User: The target is the VPLPA-CTERM protein sorting domain-containing protein from Alphaproteobacteria.

Target sequence: MFNKLISSAAVCLSVLVGSAANAATTTYTDRTSFEATLDASVTDDYQNAGYVFIQDNATMSGVLGETDYESTGFLNHNIVQSSGSYCAGCNGSFILSFATTSVGTVAGVGGVGFDFFNTSSTVSYNAFVTFGDGSTTNYALPIASTTSLDFFALTSDLLISSIAFGLANGGTTQSGSFGIDNLTIGSTGTVPLPAGLPLLLTAMGVFGVARRGRAKA

Starting minibinder: SELEKAKDEFKEKMKNADILSRKDFFLLVFDYNKILEIAEDPKNEKKAAKELKKLNKKVDRLIEEAKQ

A model of the two together, with the target as the first chain:
């Protein structure tokens, strides 16, 4: 009985430690799983009546007043299709910044998710993430279907300050377009575990393994 | 100018192009912006205007096909 309780507690605490070990950042390919992590959120489906076909960065950013847009596409065009979708001139790259949202802080938001579309079956974009502490990481997005949307999201205890989209080398495509839809930003209810708790659980596990560690593989 | 007329025509057509698939819409805008990029060099203005007139005809065909 006691060993079963310890094993169950260790599994639960290992899940918490595993979550804390991965707690800085988690990625998602399923929107439902991503949205379940959010406390407060805003989704832009790009169908707000304030959008027009082509607008500059300031106008684009001001429609919802949430995400700041910087198109590095041709002529810094921000393109919205009235049925919903965004692209940066459809031949360019862009930066989304989250310092002035209703669901975050100056350091950014707890989570960002988006549907994405690519008109090329051979060229993919990366999401270049800057976190609230200034650290960076990139994600190679899969080559999306040319006829349907795929989904990508991340949450981070570091917060997400910005995401830049572009080719793996940071450049822009010369063949086909990349765009997004249903941009969701939000706060997470996840609170980072104190370092002491994961350290304590690790010490208890190591101590238990050390007692049994005389057995060899 | 012929280029400015063709640009205004494209923008007006695309306002009415919500029937287009996302792929078709984005590829049309991709082509539009590449033509405008070429036109940044004034020496290319006549060439860009010609290409944009062709693009406007393509927009008309794609909108008509989408209605069918």

All structures and mutation effects here come from computational predictions, not measurements.

In the first trial, will F10R let the binder engage the target more strongly?

Model: No, far less strongly, by prediction. F10, in the binder's first helix, rests against target F53. With arginine there, the binder cannot be placed reliably, plausibly because a charged group is a poor substitute for an aromatic partner.

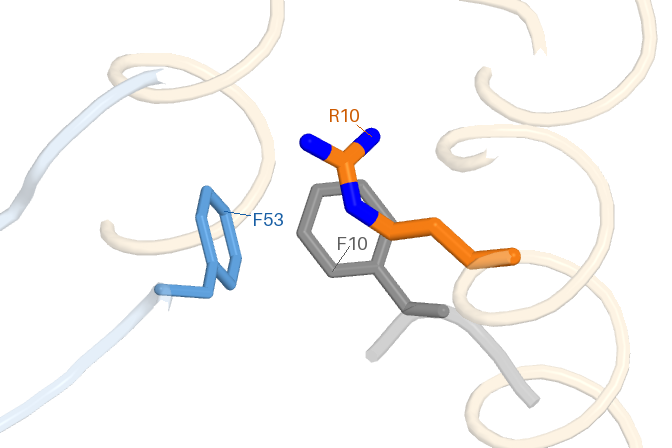
F10R beside target F53, with the old side chain gray, the new one orange and target residues blue. Here and below, any dashes link polar atoms that lie close in one sampled model; the text counts only contacts that most of the models share.

User: Does R22Y improve binding to the target?

Model: No, it makes predicted binding far worse. R22, in the binder's second helix, forms a salt bridge with target D181, hydrogen bonds to S85 and lies against F117 and L149. Tyrosine lacks the positive charge, which may matter, but the variant's placement is too uncertain to trace its contacts.

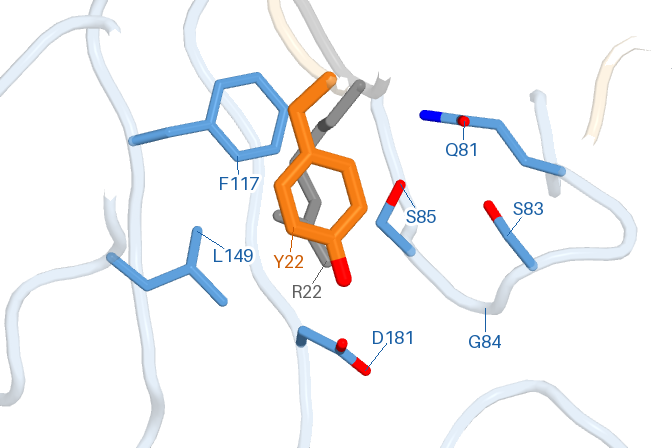
R22Y with target S85, F117, L149 and D181.

User: Would a variant with D18N and R22A outcompete the best design so far?

Model: No, it is expected to lose badly. Binder D18, in a loop, only grazes target Q81, S82 and S83, while alanine removes nearly all of the well-connected R22 side chain. No dependable complex emerges. R22A is the likelier cause, though the two mutations are not separated.

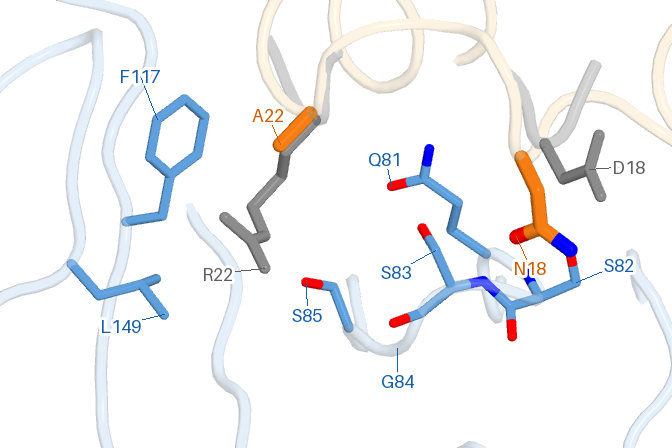
R22A and D18N laid onto the earlier design's pose, near target S82, S85, F117 and L149.

User: Will K23T give the binder a stronger hold?

Model: No, the modelled hold is about as strong, so K23 stays. This second-helix lysine lies against target F117, T119 and T146. Threonine exchanges that packing for a hydrogen bond to the T146 backbone, apparently an even trade.

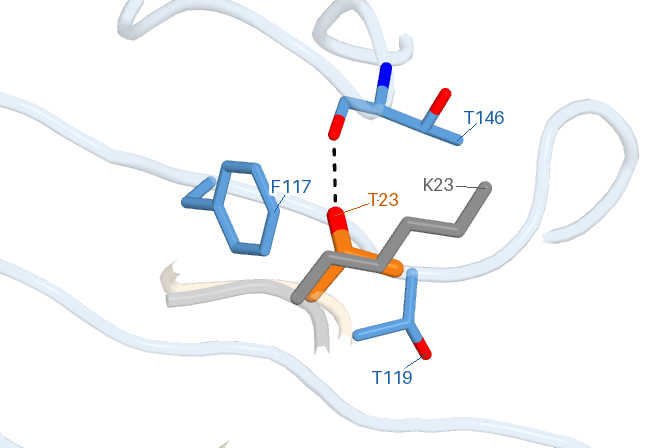
K23T with target F117, T119 and T146.

User: Do R22Q and F25Y together improve binding?

Model: No, predicted binding is worse. Glutamine hydrogen bonds to target Q81 and S85 but cannot form the salt bridge to D181. One turn along the helix, binder F25 touches target F53 and Q81, whereas tyrosine keeps only Q81. Either loss could contribute.

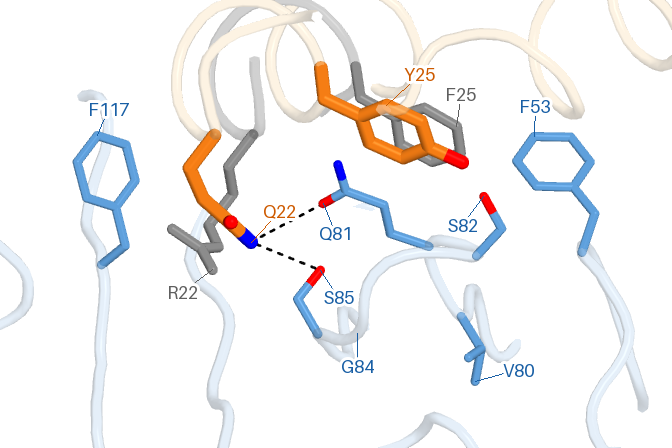
R22Q and F25Y with target F53, Q81, S85 and F117.

User: Would K15I with E40Q outcompete the best design so far?

Model: Plausibly not; they look evenly matched in the prediction, and neither mutation is kept. Binder K15, in the first helix, has no consistent partner, and isoleucine only brushes target F53 and S82. In the second helix, glutamine meets target F74 as E40 does, so little changes.

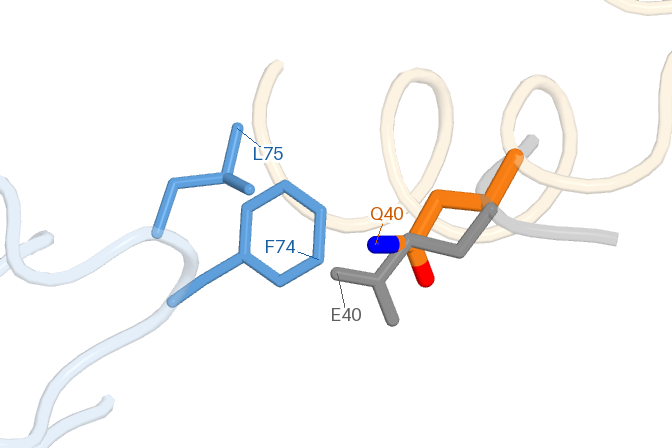
E40Q beside target F74 and L75.

User: Will F26V and L36E let the binder engage more strongly?

Model: No, computed engagement is far weaker. Binder F26 reaches from the second helix into a pocket of target S85, Y86, C87, C90, F117 and S177. The smaller valine meets only C90, T119 and S177. Farther along, L36E gives up target F74 and gains a hydrogen bond to H77, while binder N33 loses its own bond to that histidine. An underfilled pocket is a reasonable explanation, but both mutations may share the blame.

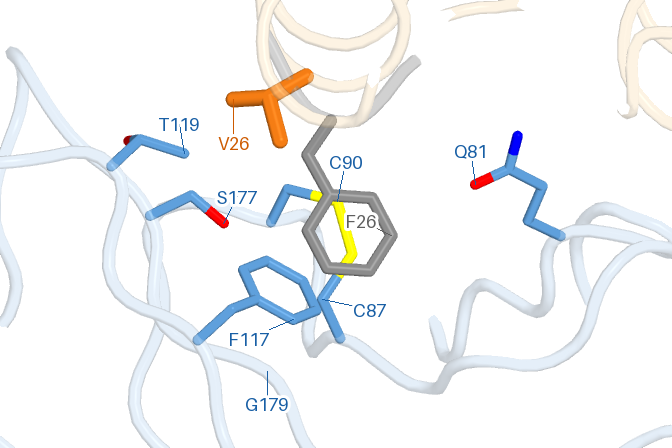
F26V among target C87, C90, F117, T119 and S177.

User: Does F26D alone improve binding?

Model: No, it is predicted to make binding far worse. The variant has no trustworthy bound arrangement. Aspartate removes the ring that fills the pocket and substitutes a charge, which is probably costly to bury beside the target's cysteines and F117.

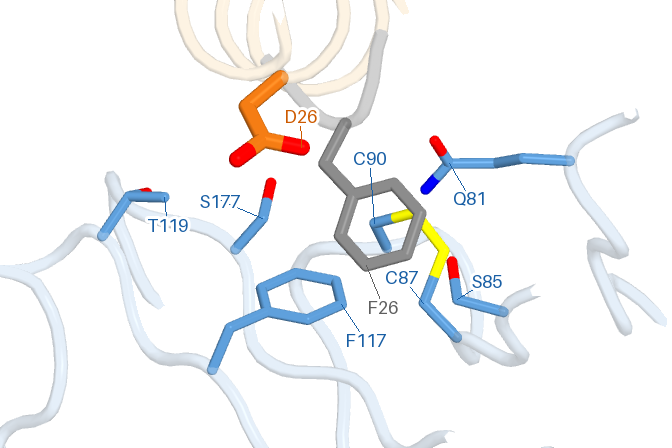
F26D among target S85, C87, C90 and F117.

User: Would the F10Y variant outcompete the best design so far?

Model: No, the prediction suggests it would lose. Tyrosine still rests on target F53, and nearby contacts shift both ways: binder D18 gains target S82, for example, while binder F30 loses target C90. These shifts do not clearly explain the result. The penalty is smaller than with arginine, suggesting that this position prefers a ring, ideally without a polar group.

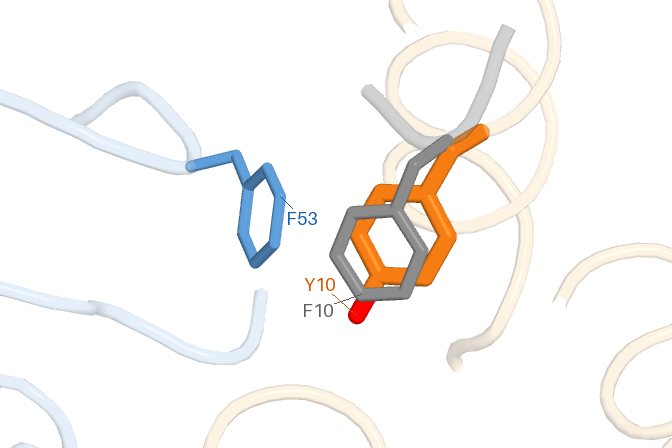
F10Y beside target F53.

User: Will R22H and F25T strengthen the binder's grip?

Model: No, the modelled grip is much weaker. Histidine stays against target F117 and L149 but loses S85 and D181. Threonine hydrogen bonds to target Q81 but leaves F53. New backbone hydrogen bonds from binder M14 and K15 to target S82 seem unable to offset losing both a salt bridge and an aromatic contact.

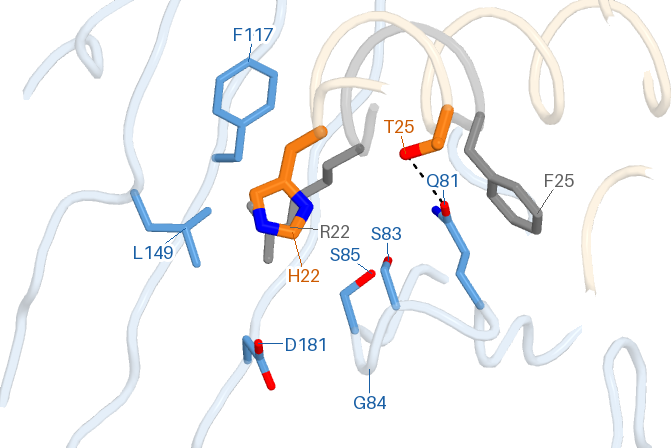
R22H and F25T with target Q81, S85, F117, L149 and D181.

User: Do D18Q and E37D improve binding?

Model: No, they make computed binding worse. Glutamine in the binder's loop gains hydrogen bonds to target S82 and S83, and aspartate in the second helix still touches target F74. However, binder R22, V29 and F30 lose packing against target S85, I79 and C90, respectively. The added polar contacts may come at the expense of the helix's fit.

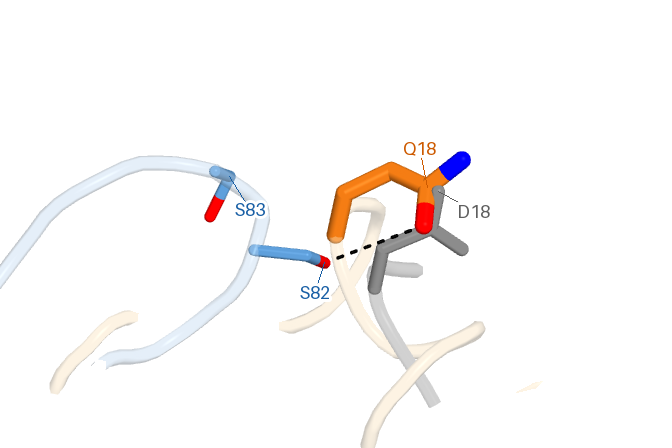
D18Q beside target S82 and S83.

User: Would F25Y with K34E outcompete the best design so far?

Model: No, it is expected to lose. This time tyrosine lies against target F53, I54, H77 and I79 and hydrogen bonds to H77. Meanwhile, binder R22 loses its salt bridge and binder F26 its backbone hydrogen bond to target S177. Accommodating the hydroxyl may displace the helix, although K34E, which reverses a charge and removes a faint contact with target Q174, could also matter.

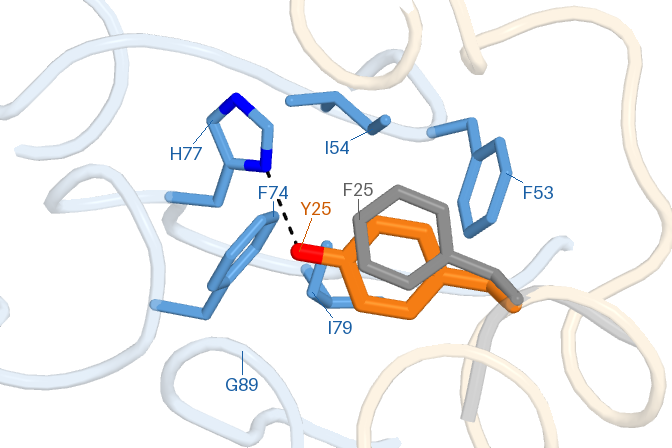
F25Y, with the old binder laid onto the new pose, near target F53, I54, H77 and I79.

User: Will K11T let the binder engage the target more strongly?

Model: Yes, more strongly in the prediction, and this becomes the best design so far. Both lysine and threonine at this first-helix position only skim target F53, and binder F26 loses its backbone hydrogen bond to target S177. The contacts do not explain the gain.

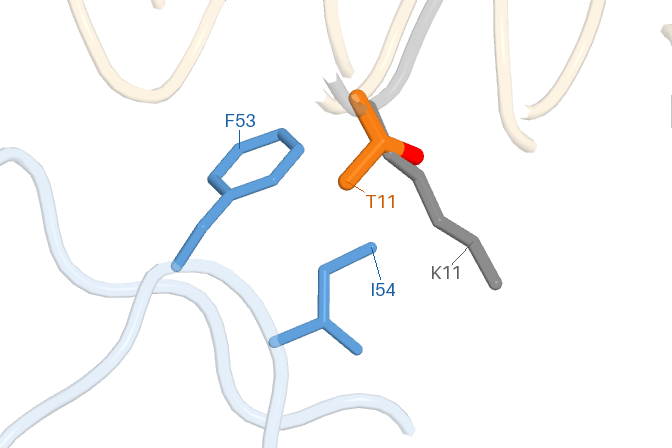
K11T near target F53 and I54.

User: With K11T carried forward, do F10Y and L27K improve binding?

Model: No, predicted binding is far worse. Tyrosine keeps target F53, but lysine abandons the contact that L27 makes from the second helix to target T119. Binder K23 also loses its packing and hydrogen bond with target T146. F10Y is unfavorable by itself in the starting design, so L27K may add to the damage, though it is not tested alone.

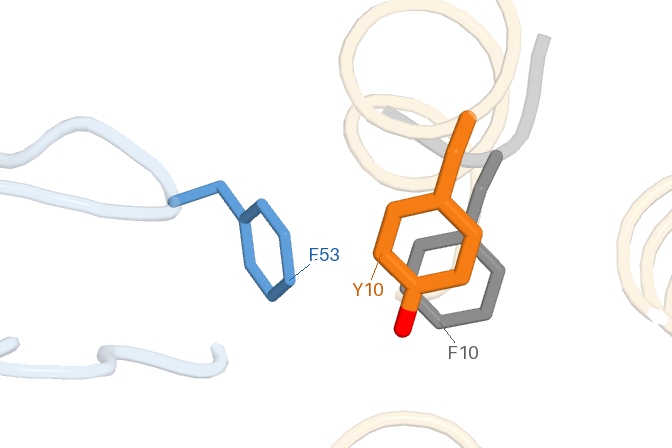
F10Y next to target F53.

User: Would the K23D variant outcompete the best design so far?

Model: No, it would be expected to lose by a wide margin. Aspartate keeps the hydrogen bond to target T146 but loses F117 and T119, and binder L27 also comes away from T119. Since threonine is tolerated here in the starting design, shortening alone is an unlikely explanation. The negative charge may be the problem.

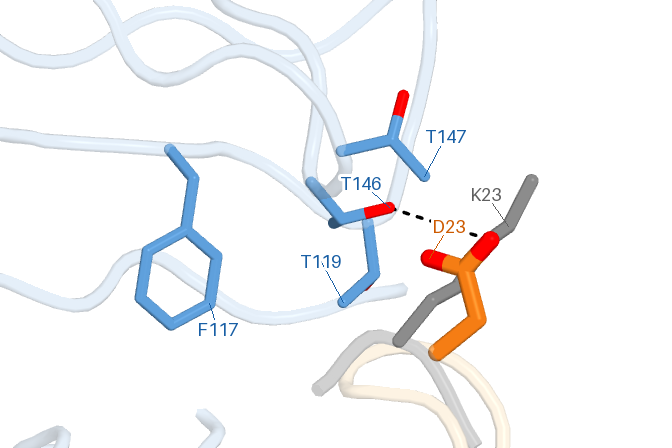
K23D with target F117, T119, T146 and T147.

User: Will R22Y give stronger engagement now that T11 is in the binder?

Model: No, modelled engagement is again far weaker. Tyrosine lies against target S85, F117 and L149 and hydrogen bonds to D181 and the G84 backbone, while binder F26 loses target C90 and S177. A neutral hydrogen bond seems a poor replacement for the salt bridge, and the rigid ring may disturb the neighboring pocket.

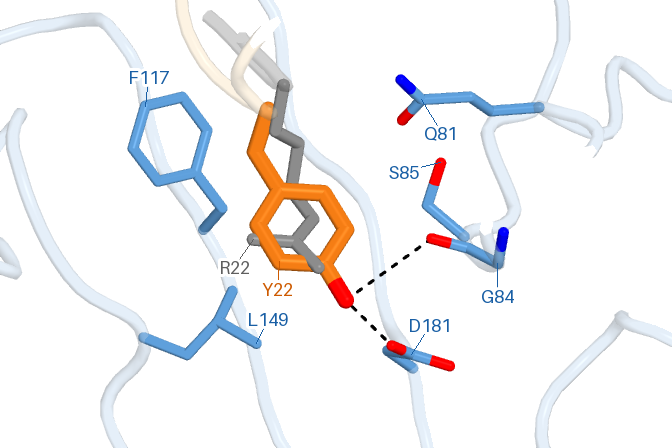
R22Y with target G84, S85, F117, L149 and D181.

User: Do N33E and E37V improve binding to the target?

Model: Yes, predicted binding improves, and both second-helix mutations are kept. Binder N33 touches target F74 and hydrogen bonds to H77 and the G89 backbone. The longer glutamate retains the H77 bond and lies against F74, H77, I79 and G89. Valine at binder position 37 meets target L75 as well as F74, and a nonpolar side chain plausibly suits that greasy patch better than glutamate. Neither mutation can be credited alone.

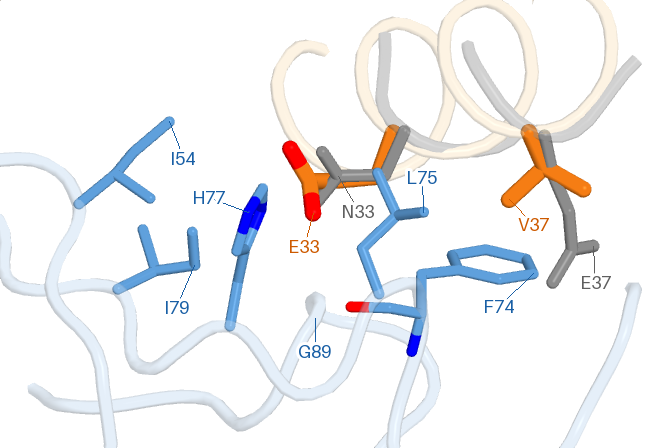
N33E and E37V with target F74, L75, H77, I79 and G89.

User: Which design comes out best, and what does this target want from a binder?

Model: The best design carries K11T, N33E and E37V, and its predicted binding is far better than that of the starting design.

Its sequence: SELEKAKDEFTEKMKNADILSRKDFFLLVFDYEKILVIAEDPKNEKKAAKELKKLNKKVDRLIEEAKQ

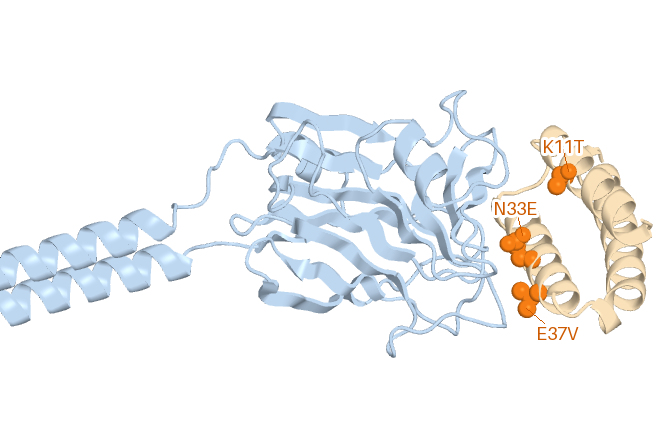
The whole final complex, with the target pale blue, the binder pale orange and side chains that differ from the start as orange spheres.

The predictions favor an interface carried mainly by the binder's second helix. They favor phenylalanine at 26 for the pocket around target C87, C90 and F117, and arginine at 22 near target S85 and D181. Every variant replacing that arginine fares worse, although its salt bridge is not seen in the final complex, so its shape and hydrogen bonding may count alongside charge.

Target F53 is covered by binder F10, M14, F25 and V29. Phenylalanine is preferred to tyrosine or arginine at 10, and probably suits 25, which is changed only in paired mutations. Binder L27 and F30 extend the nonpolar face over target T119 and C90. Farther along, the predictions favor binder E33 and V37 together, supplying a hydrogen bond for target H77 and nonpolar contact for F74 and L75. Threonine at binder position 11 helps for reasons that remain unclear.

They disfavor aspartate at binder positions 23 and 26, and variants that shrink the central aromatic side chains or make them polar. Extra hydrogen bonds appear to be a poor bargain when the second helix loses its established contacts.